# A two-helix minibinder against a ribbon-helix-helix protein

The starting design was a 63-residue minibinder of two helices joined by an acidic loop. It had no dependable modelled position on its target, a ribbon-helix-helix domain-containing protein from Gammaproteobacteria.

Target sequence: MKKTFKTRNAELAGIGRTSFRLEDTTWTALDMLAAKRGIRWQNWASEVLATQPDAPNRTALIRAALADELMAEQIHTIAESGSVEADSHHEIIGNGYWRLNDEQLQSELDGATIVTRDSSFAAFTLLTGYKDKSYGGSPFVIIQNELRGQLHLMIAPDVD

Starting design: SSDDEYDEARHFLPRIYKKVKKEIKKYAEDDDDNDDVEEILEIVERQMKRILKFIYKFFEIIQ

In silico complex, binder last:
């Protein structure tokens, strides 16, 4: 087995001329993620770097964003397949877990009291809150998937 | 019990790790020698632990 690095150079919007040296495997994964979004790797990288324009290590930021996007993709995949093991608490759709699309997420947020928000992940925002003030503290956690068109996860202790 | 209600995240997040590992290994020609793959998986594990702590701390507080 050989480890093959490739350097790609690009003019990135808002950043300027930039180069990255990554292993071929990493470039392949990055190209696949960008293609799923209908964009080129340069657009993907520009968006990532724009979140932290003063980051001292741009390659590390790229790798962290790749990891977070891979996680977000798998949350979406699991949420889509939620009926596969209907008798298990391990499924996305089951006791204590709900999948939400964008419209359902907005509906939950409109009816909720949001307590905390953690936006420090590249592809997620974590939310805590209570579903309705009239319920006296029915709590939830939402993992908001920041990738376009992908499903979100709501976690709550009881279904009823 | 309320402790059983918080166990769901402990099962869900390791499943994400397994699927990410499977997905990224598709791009490796051999299964155990890619430093970028290992670094990415370490990041995934750290982010999973952060998410678990966030969920656990919130549900523990509200009892």
């Amino acid at each position: 087995m050989k480890k093959t690095f490739k350097t790609r150079n690009a003019e990135l919007a808002g950043i300027g001329r930039t180069s990255f040296r990554l292993e071929d495997t990493t470039w392949t994964a990055l190209d696949m993620l960008a293609a799923k979004r209908g964009i080129r790797w340069q657009n993907w990288a520009s968006e990532v770097l724009a979140t932290q324009p003063d980051a001292p290590n741009r390659t590390a930021l790229i790798r962290a964003a790749l990891a977070d996007e891979l996680m977000a993709e798998q949350i979406h995949t699991i949420a889509e397949s939620g009926s596969v093991e209907a008798d298990s608490h391990h499924e996305i759709i089951g006791n204590g877990y709900w999948r939400l699309n964008d419209e359902q997420l907005q509906s939950e947020l409109d009816g909720a009291t949001i307590v905390t928000r953690d936006s420090s992940f590249a592809a997620f925002t974590l939310l805590t809150g209570y579903k309705d003030k009239s319920y006296g503290g029915s709590p939830f956690v939402i993992i908001q998937n920041e990738l376009r068109g992908q499903l979100h996860l709501m976690i709550a202790p009881d279904v009823d | 019990s309320s402790d059983d209600e918080y166990d769901e995240a402990r099962h869900f997040l390791p499943r994400i790790y397994k699927k990410v590992k499977k997905e990224i290994k598709k791009y490796a020609e051999d299964d155990d020698d890619n430093d970028d793959v290992e670094e990415i998986l370490e990041i995934v594990e750290r982010q999973m632990k952060r998410i678990l702590k966030f969920i656990y701390k919130f549900f523990e507080i509200i009892q």

All structures and outcomes here were computed from modelled interfaces, not measured. Each variant was built from, and compared with, the best design so far, called the incumbent. Mutated positions are always the binder's.

## 1. Positions 40 and 47

Changing I to L at position 40 and Q to R at position 47, both in helix 2, brought a large predicted gain. The binder now had a defined pose, with L40 against target L66. R47 lay along target A64, M71 and F121 and formed a salt bridge with D68. Arginine plausibly suited this site by pairing a long aliphatic stem with a charged tip, although neither mutation was tested alone. Both were carried forward.

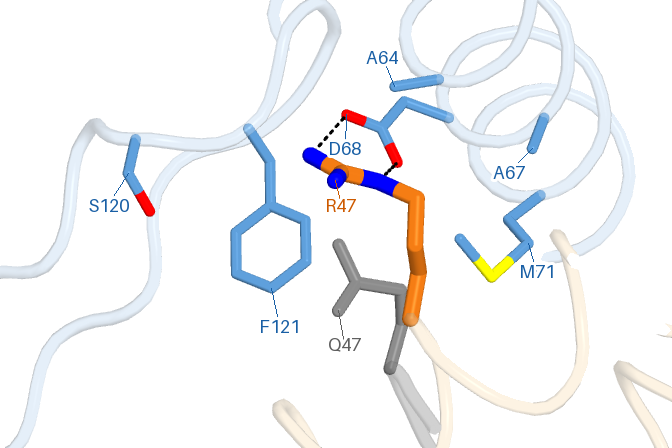
Q to R at position 47 near target A64, D68, M71 and F121, with the old side chain gray, the new one orange and target residues blue. These views use one predicted model apiece and draw its polar contacts as dashes; some don't hold up in repeat predictions, and the text doesn't count them.

## 2. Positions 40 and 51

With L to M at position 40 and I to Y at position 51, computed binding went down sharply. Residue 40 left target L66 for T25, T26 and A29. I51, in helix 2, had nestled against target F121, F124 and L126; tyrosine kept L126 and reached I143 but lost the phenylalanines. Its bulky, polar-tipped ring may have fitted this hydrophobic patch poorly.

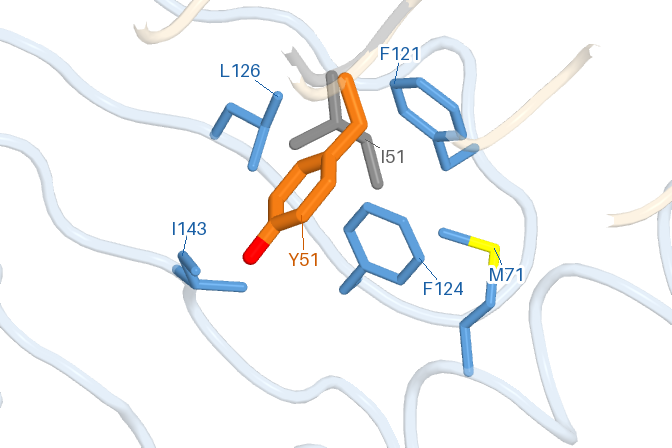
I to Y at position 51, with target F121, F124, L126 and I143.

## 3. Positions 40 and 58

The variant with L to D at position 40 and F to Y at position 58 underperformed badly in silico. It could no longer be placed reliably. In the incumbent, L40 touched target L66, while F58, late in helix 2, covered target T128, G129, P139 and V141. Putting a carboxylate against leucine was a likely liability, though the tyrosine may have contributed.

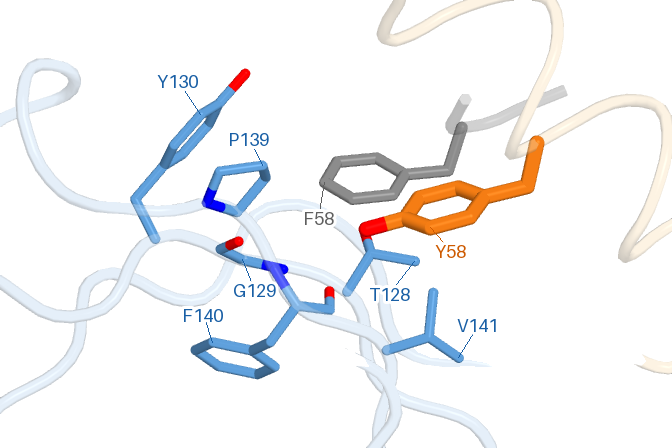
F to Y at position 58, with the variant laid onto the earlier pose beside target T128, G129, P139 and V141.

## 4. Positions 5 and 36

E to L at position 5 and D to Q at position 36 were predicted to be tolerated, with essentially no net change. In helix 1, E5 had only grazed target N95 and G96, whereas leucine met I155, A156 and P157. In helix 2, residue 36 lost contact with target E23 but added a backbone hydrogen bond to T25. The salt bridge from binder E23 to target K36 disappeared, perhaps offsetting these additions. The incumbent stood.

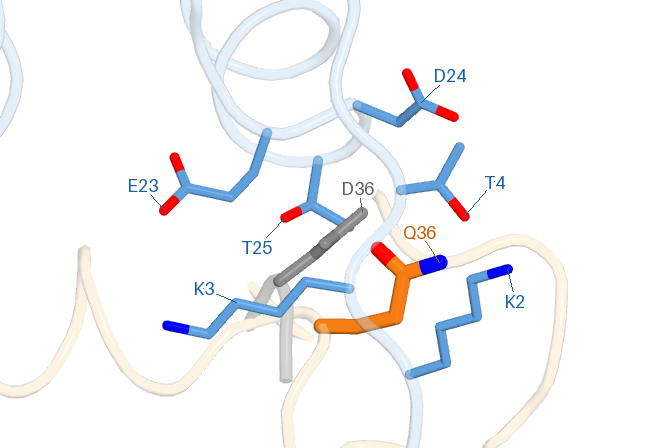
D to Q at position 36, near target E23, D24 and T25.

## 5. Positions 33 and 36

A large predicted loss followed D to L at position 33 and D to R at position 36. In the loop, D33 had brushed target T25, and leucine found no lasting partner. R36 contacted target T25 much as glutamine had, and binder E39 gained a salt bridge with target R63. These contacts did not explain the loss.

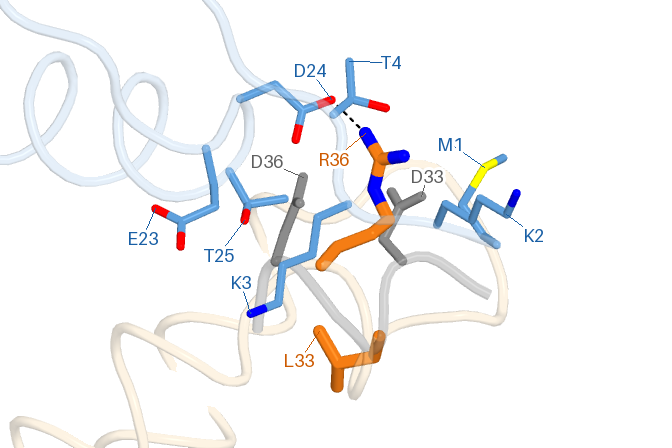
D to L at position 33 and D to R at position 36, near target K2, E23 and T25.

## 6. Positions 34 and 43

Computed binding went down with N to W at position 34 and I to Q at position 43, both in helix 2. N34 had skimmed target K2, while tryptophan made no persistent contact. Q43 kept isoleucine's partner, target R63, and added A64 and A67, but a polar amide may have been a poor match for alanines. Binder E23 also lost its salt bridge with target K36.

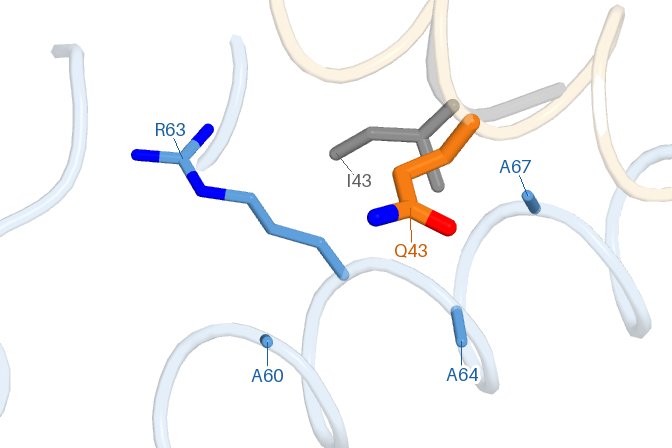
I to Q at position 43, with target R63, A64 and A67.

## 7. Positions 39 and 47

E to N at position 39 and R to W at position 47 were predicted to be severely damaging. The pose became uncertain. E39, in helix 2, had sat near the like-charged target E23, so removing its charge seemed the less likely cause. Tryptophan, meanwhile, could not reproduce the salt bridge from R47 to target D68.

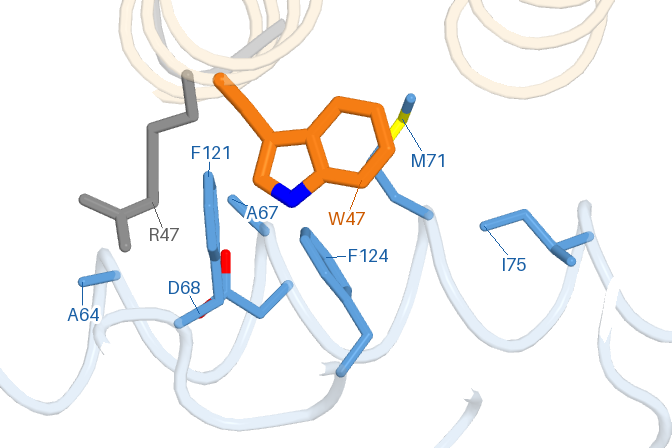
R to W at position 47, with target A64, D68, M71 and F121.

## 8. Positions 33 and 54

Computed binding held about level after D to Y at position 33 and F to Y at position 54. The loop tyrosine rested against target D24 in place of a faint contact with T25. In helix 2, F54 had spanned target T116, D118 and L126 through T128. Y54 lost L127 but hydrogen-bonded to T116, suggesting that this partly polar strand surface could accommodate a hydroxyl. Neither mutation was retained.

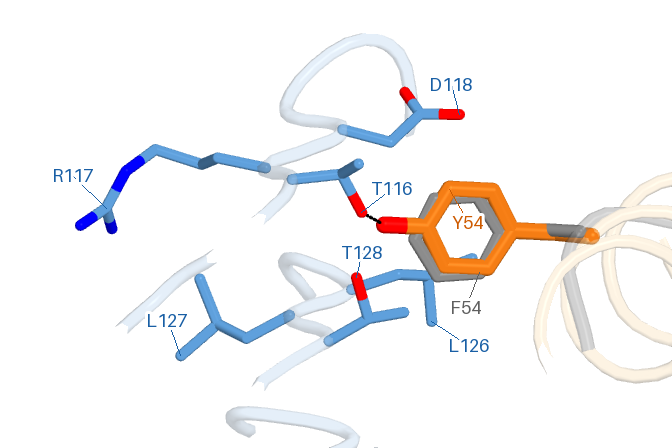
F to Y at position 54, with target T116, D118, L126 and T128.

## 9. Positions 20 and 58

Combining V to F at position 20 with F to Y at position 58 produced a large predicted loss. V20, in helix 1, had fitted against target L70, M71 and Q74. Phenylalanine retained only Q74, and nearby binder R15 and I16 lost contacts too, as though the ring had pushed the helices apart. Y58 stayed at its site and hydrogen-bonded to the backbone of target G129, though its own effect remained unresolved.

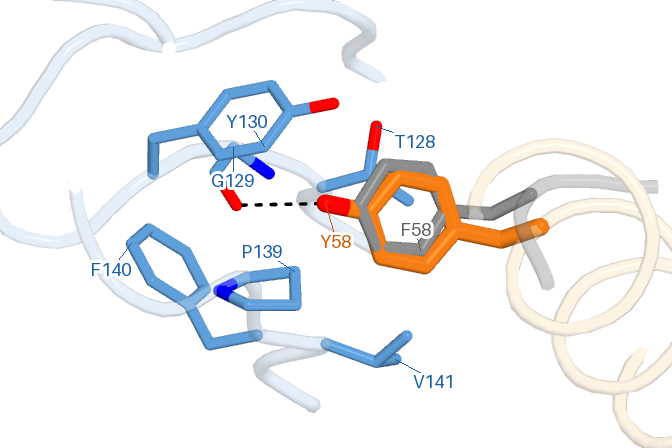
F to Y at position 58, with target T128, G129, P139, F140 and V141.

## 10. Positions 12 and 23

F to M at position 12 and E to Y at position 23, both in helix 1, sent computed binding far down. F12 had rested on target I75, I78 and L153; the slimmer methionine exchanged I75 for Y97. Y23 touched target L70 but gave up the salt bridge with K36. Either the missing ring or the missing charge could have mattered.

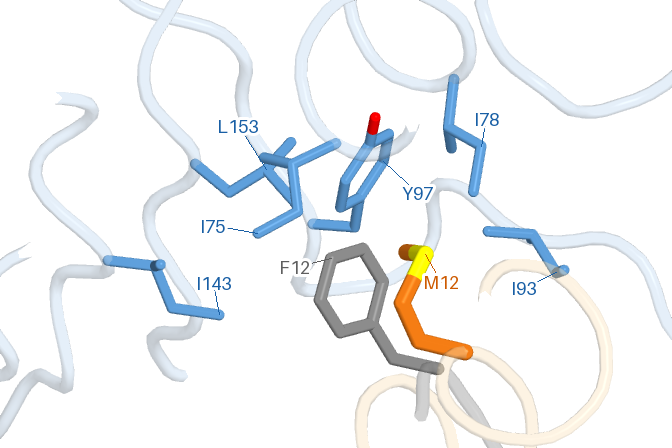
F to M at position 12, with target I75, I78, Y97 and L153.

## 11. Positions 58 and 60

The variant carrying F to Q at position 58 and E to K at position 60 outperformed the incumbent in silico. Q58 preserved contact with target T128, P139 and V141 and hydrogen-bonded to the backbone of G129 and F140. A flexible amide may have suited these backbone groups better than a ring. Binder F59 also gained target P139 and F140. Residue 60, in helix 2, had no lasting partner before or after, but an indirect effect of its charge could not be excluded. Both mutations were kept.

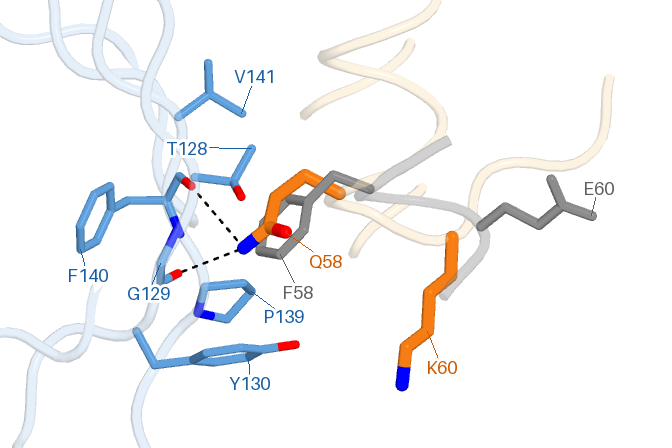
F to Q at position 58 and E to K at position 60, near target T128, G129, P139 and F140.

## 12. Positions 8 and 44

Introducing E to A at position 8 and V to F at position 44 was predicted to be highly damaging. E8, in helix 1, had touched target N95 and Y97, with a backbone hydrogen bond to Y97; alanine held neither. In helix 2, V44 had met target A67 and M71, but phenylalanine kept only M71. The ring may have been too large for this space, displacing the binder.

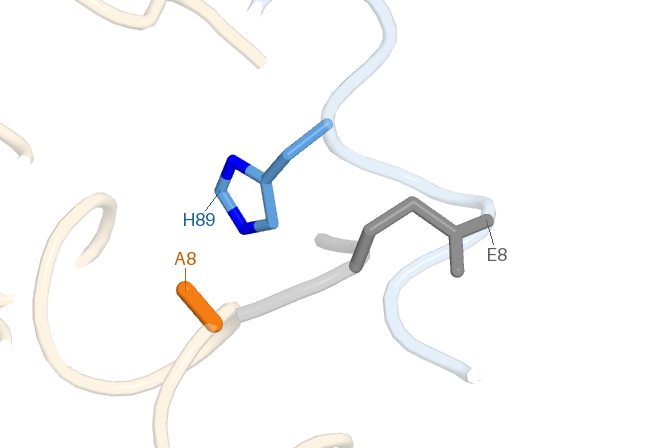
E to A at position 8, with the old binder laid onto the new pose and target H89 shown.

## 13. Positions 20 and 27

V to I at position 20 and Y to F at position 27 underperformed in silico. Both helix 1 residues kept their target partners: L70, M71 and Q74 for residue 20, and T28, A29 and M32 for residue 27. The contacts offered no clear reason for the decline.

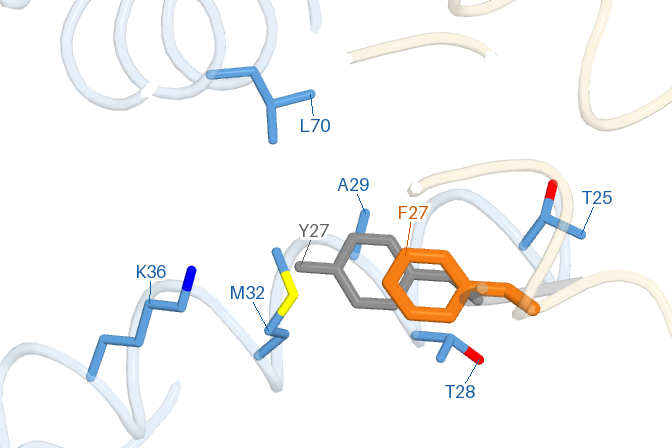
Y to F at position 27, with target T28, A29 and M32.

## 14. Positions 5 and 8

Pairing E to L at position 5 with E to A at position 8 gave a predicted gain. E5 had touched target A156 and P157, whereas leucine settled among P139, F140, V141, I155 and P157, a nonpolar patch that presumably suited it. A8 retained the backbone hydrogen bond to target Y97, which needs no particular side chain, and exchanged N95 for P157. Each mutation had appeared earlier without a gain, so the benefit seemed to depend on context. This variant became the incumbent.

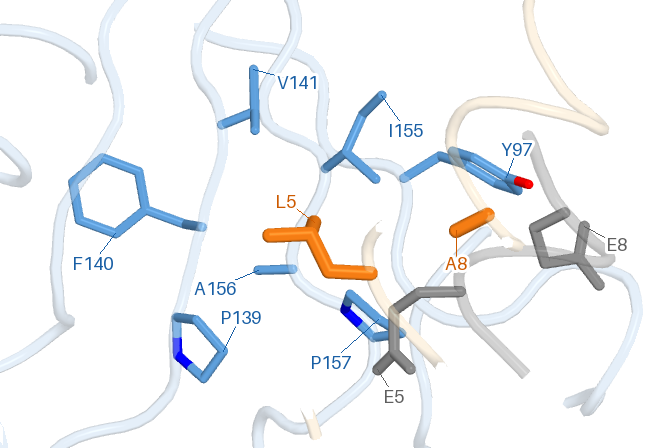
E to L at position 5 and E to A at position 8, with target Y97, P139, V141, I155 and P157.

## 15. Positions 1 and 54

S to R at position 1 and F to I at position 54 left computed binding essentially unchanged. The terminal S1 had made a backbone hydrogen bond to target D158, which arginine only grazed. I54 kept target D118 and L126 and traded T116 and T128 for F121, suggesting that a ring was dispensable here. The incumbent remained.

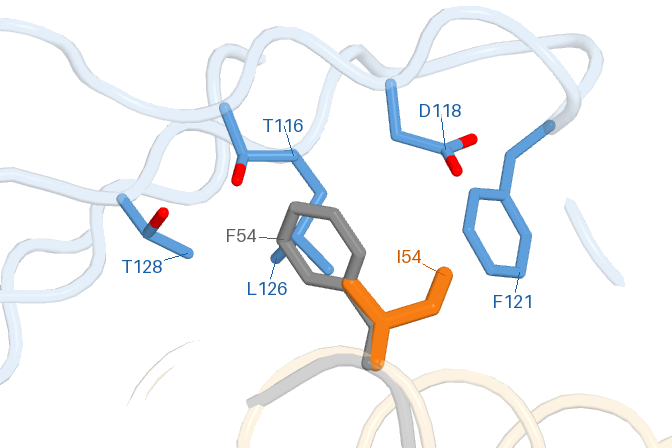
F to I at position 54, with target T116, D118, F121, L126 and T128.

## 16. Positions 20 and 51

A predicted loss accompanied V to T at position 20 and I to M at position 51. T20 kept target L70 and M71 but lost Q74, and brought a hydroxyl to nonpolar neighbors. M51 retained target F121, F124 and L126, though a flexible chain may have filled the site less snugly than isoleucine.

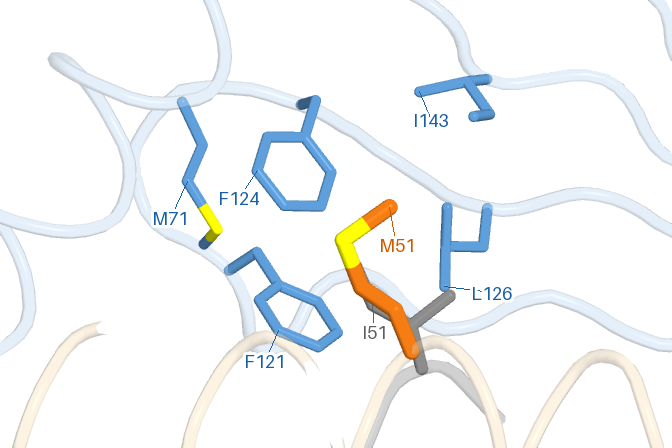
I to M at position 51, with target F121, F124 and L126.

## What the target favors

The best design was variant 14, carrying L5, A8, L40, R47, Q58 and K60. It far outperformed the start in silico and had a confidently modelled interface.

Final design: SSDDLYDAARHFLPRIYKKVKKEIKKYAEDDDDNDDVEELLEIVERRMKRILKFIYKQFKIIQ

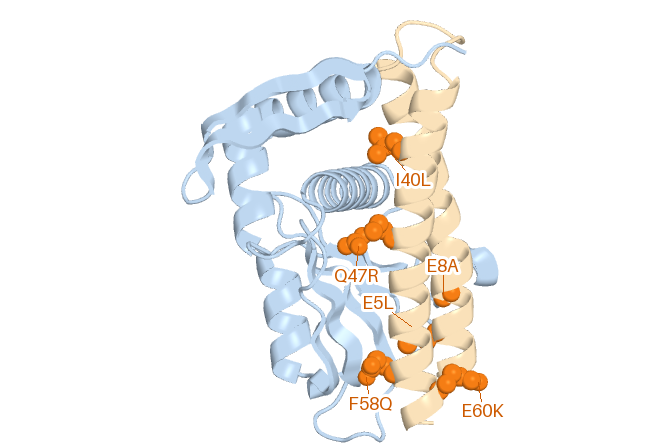
The whole final complex, with the target pale blue, the binder pale orange and side chains that differ from the start as orange spheres.

Along the target's helices, the predictions favored compact aliphatic residues: binder V20 against L70 and M71, L40 against L66 and L70, I43 against R63, and V44 against A67 and M71. They also favored salt bridges from binder R47 to target D68 and from binder E23 to target K36.

Toward the target's strands, they favored hydrophobic side chains, with binder L5 near V141 and I155, F12 near I78 and L153, and I51 against F121, F124 and L126. A small residue sufficed at position 8 alongside L5, and position 54 accepted F, Y or I. Glutamine was favored at position 58, although in the final model it lay against target T116 and T128 without its earlier hydrogen bonds.

Because mutations came in pairs, the cautions remained inferences. The predictions argued against aromatic rings at binder positions 20, 44, 47 and 51, against charged or polar replacements at 40 and 43, and against giving up either of those salt bridges.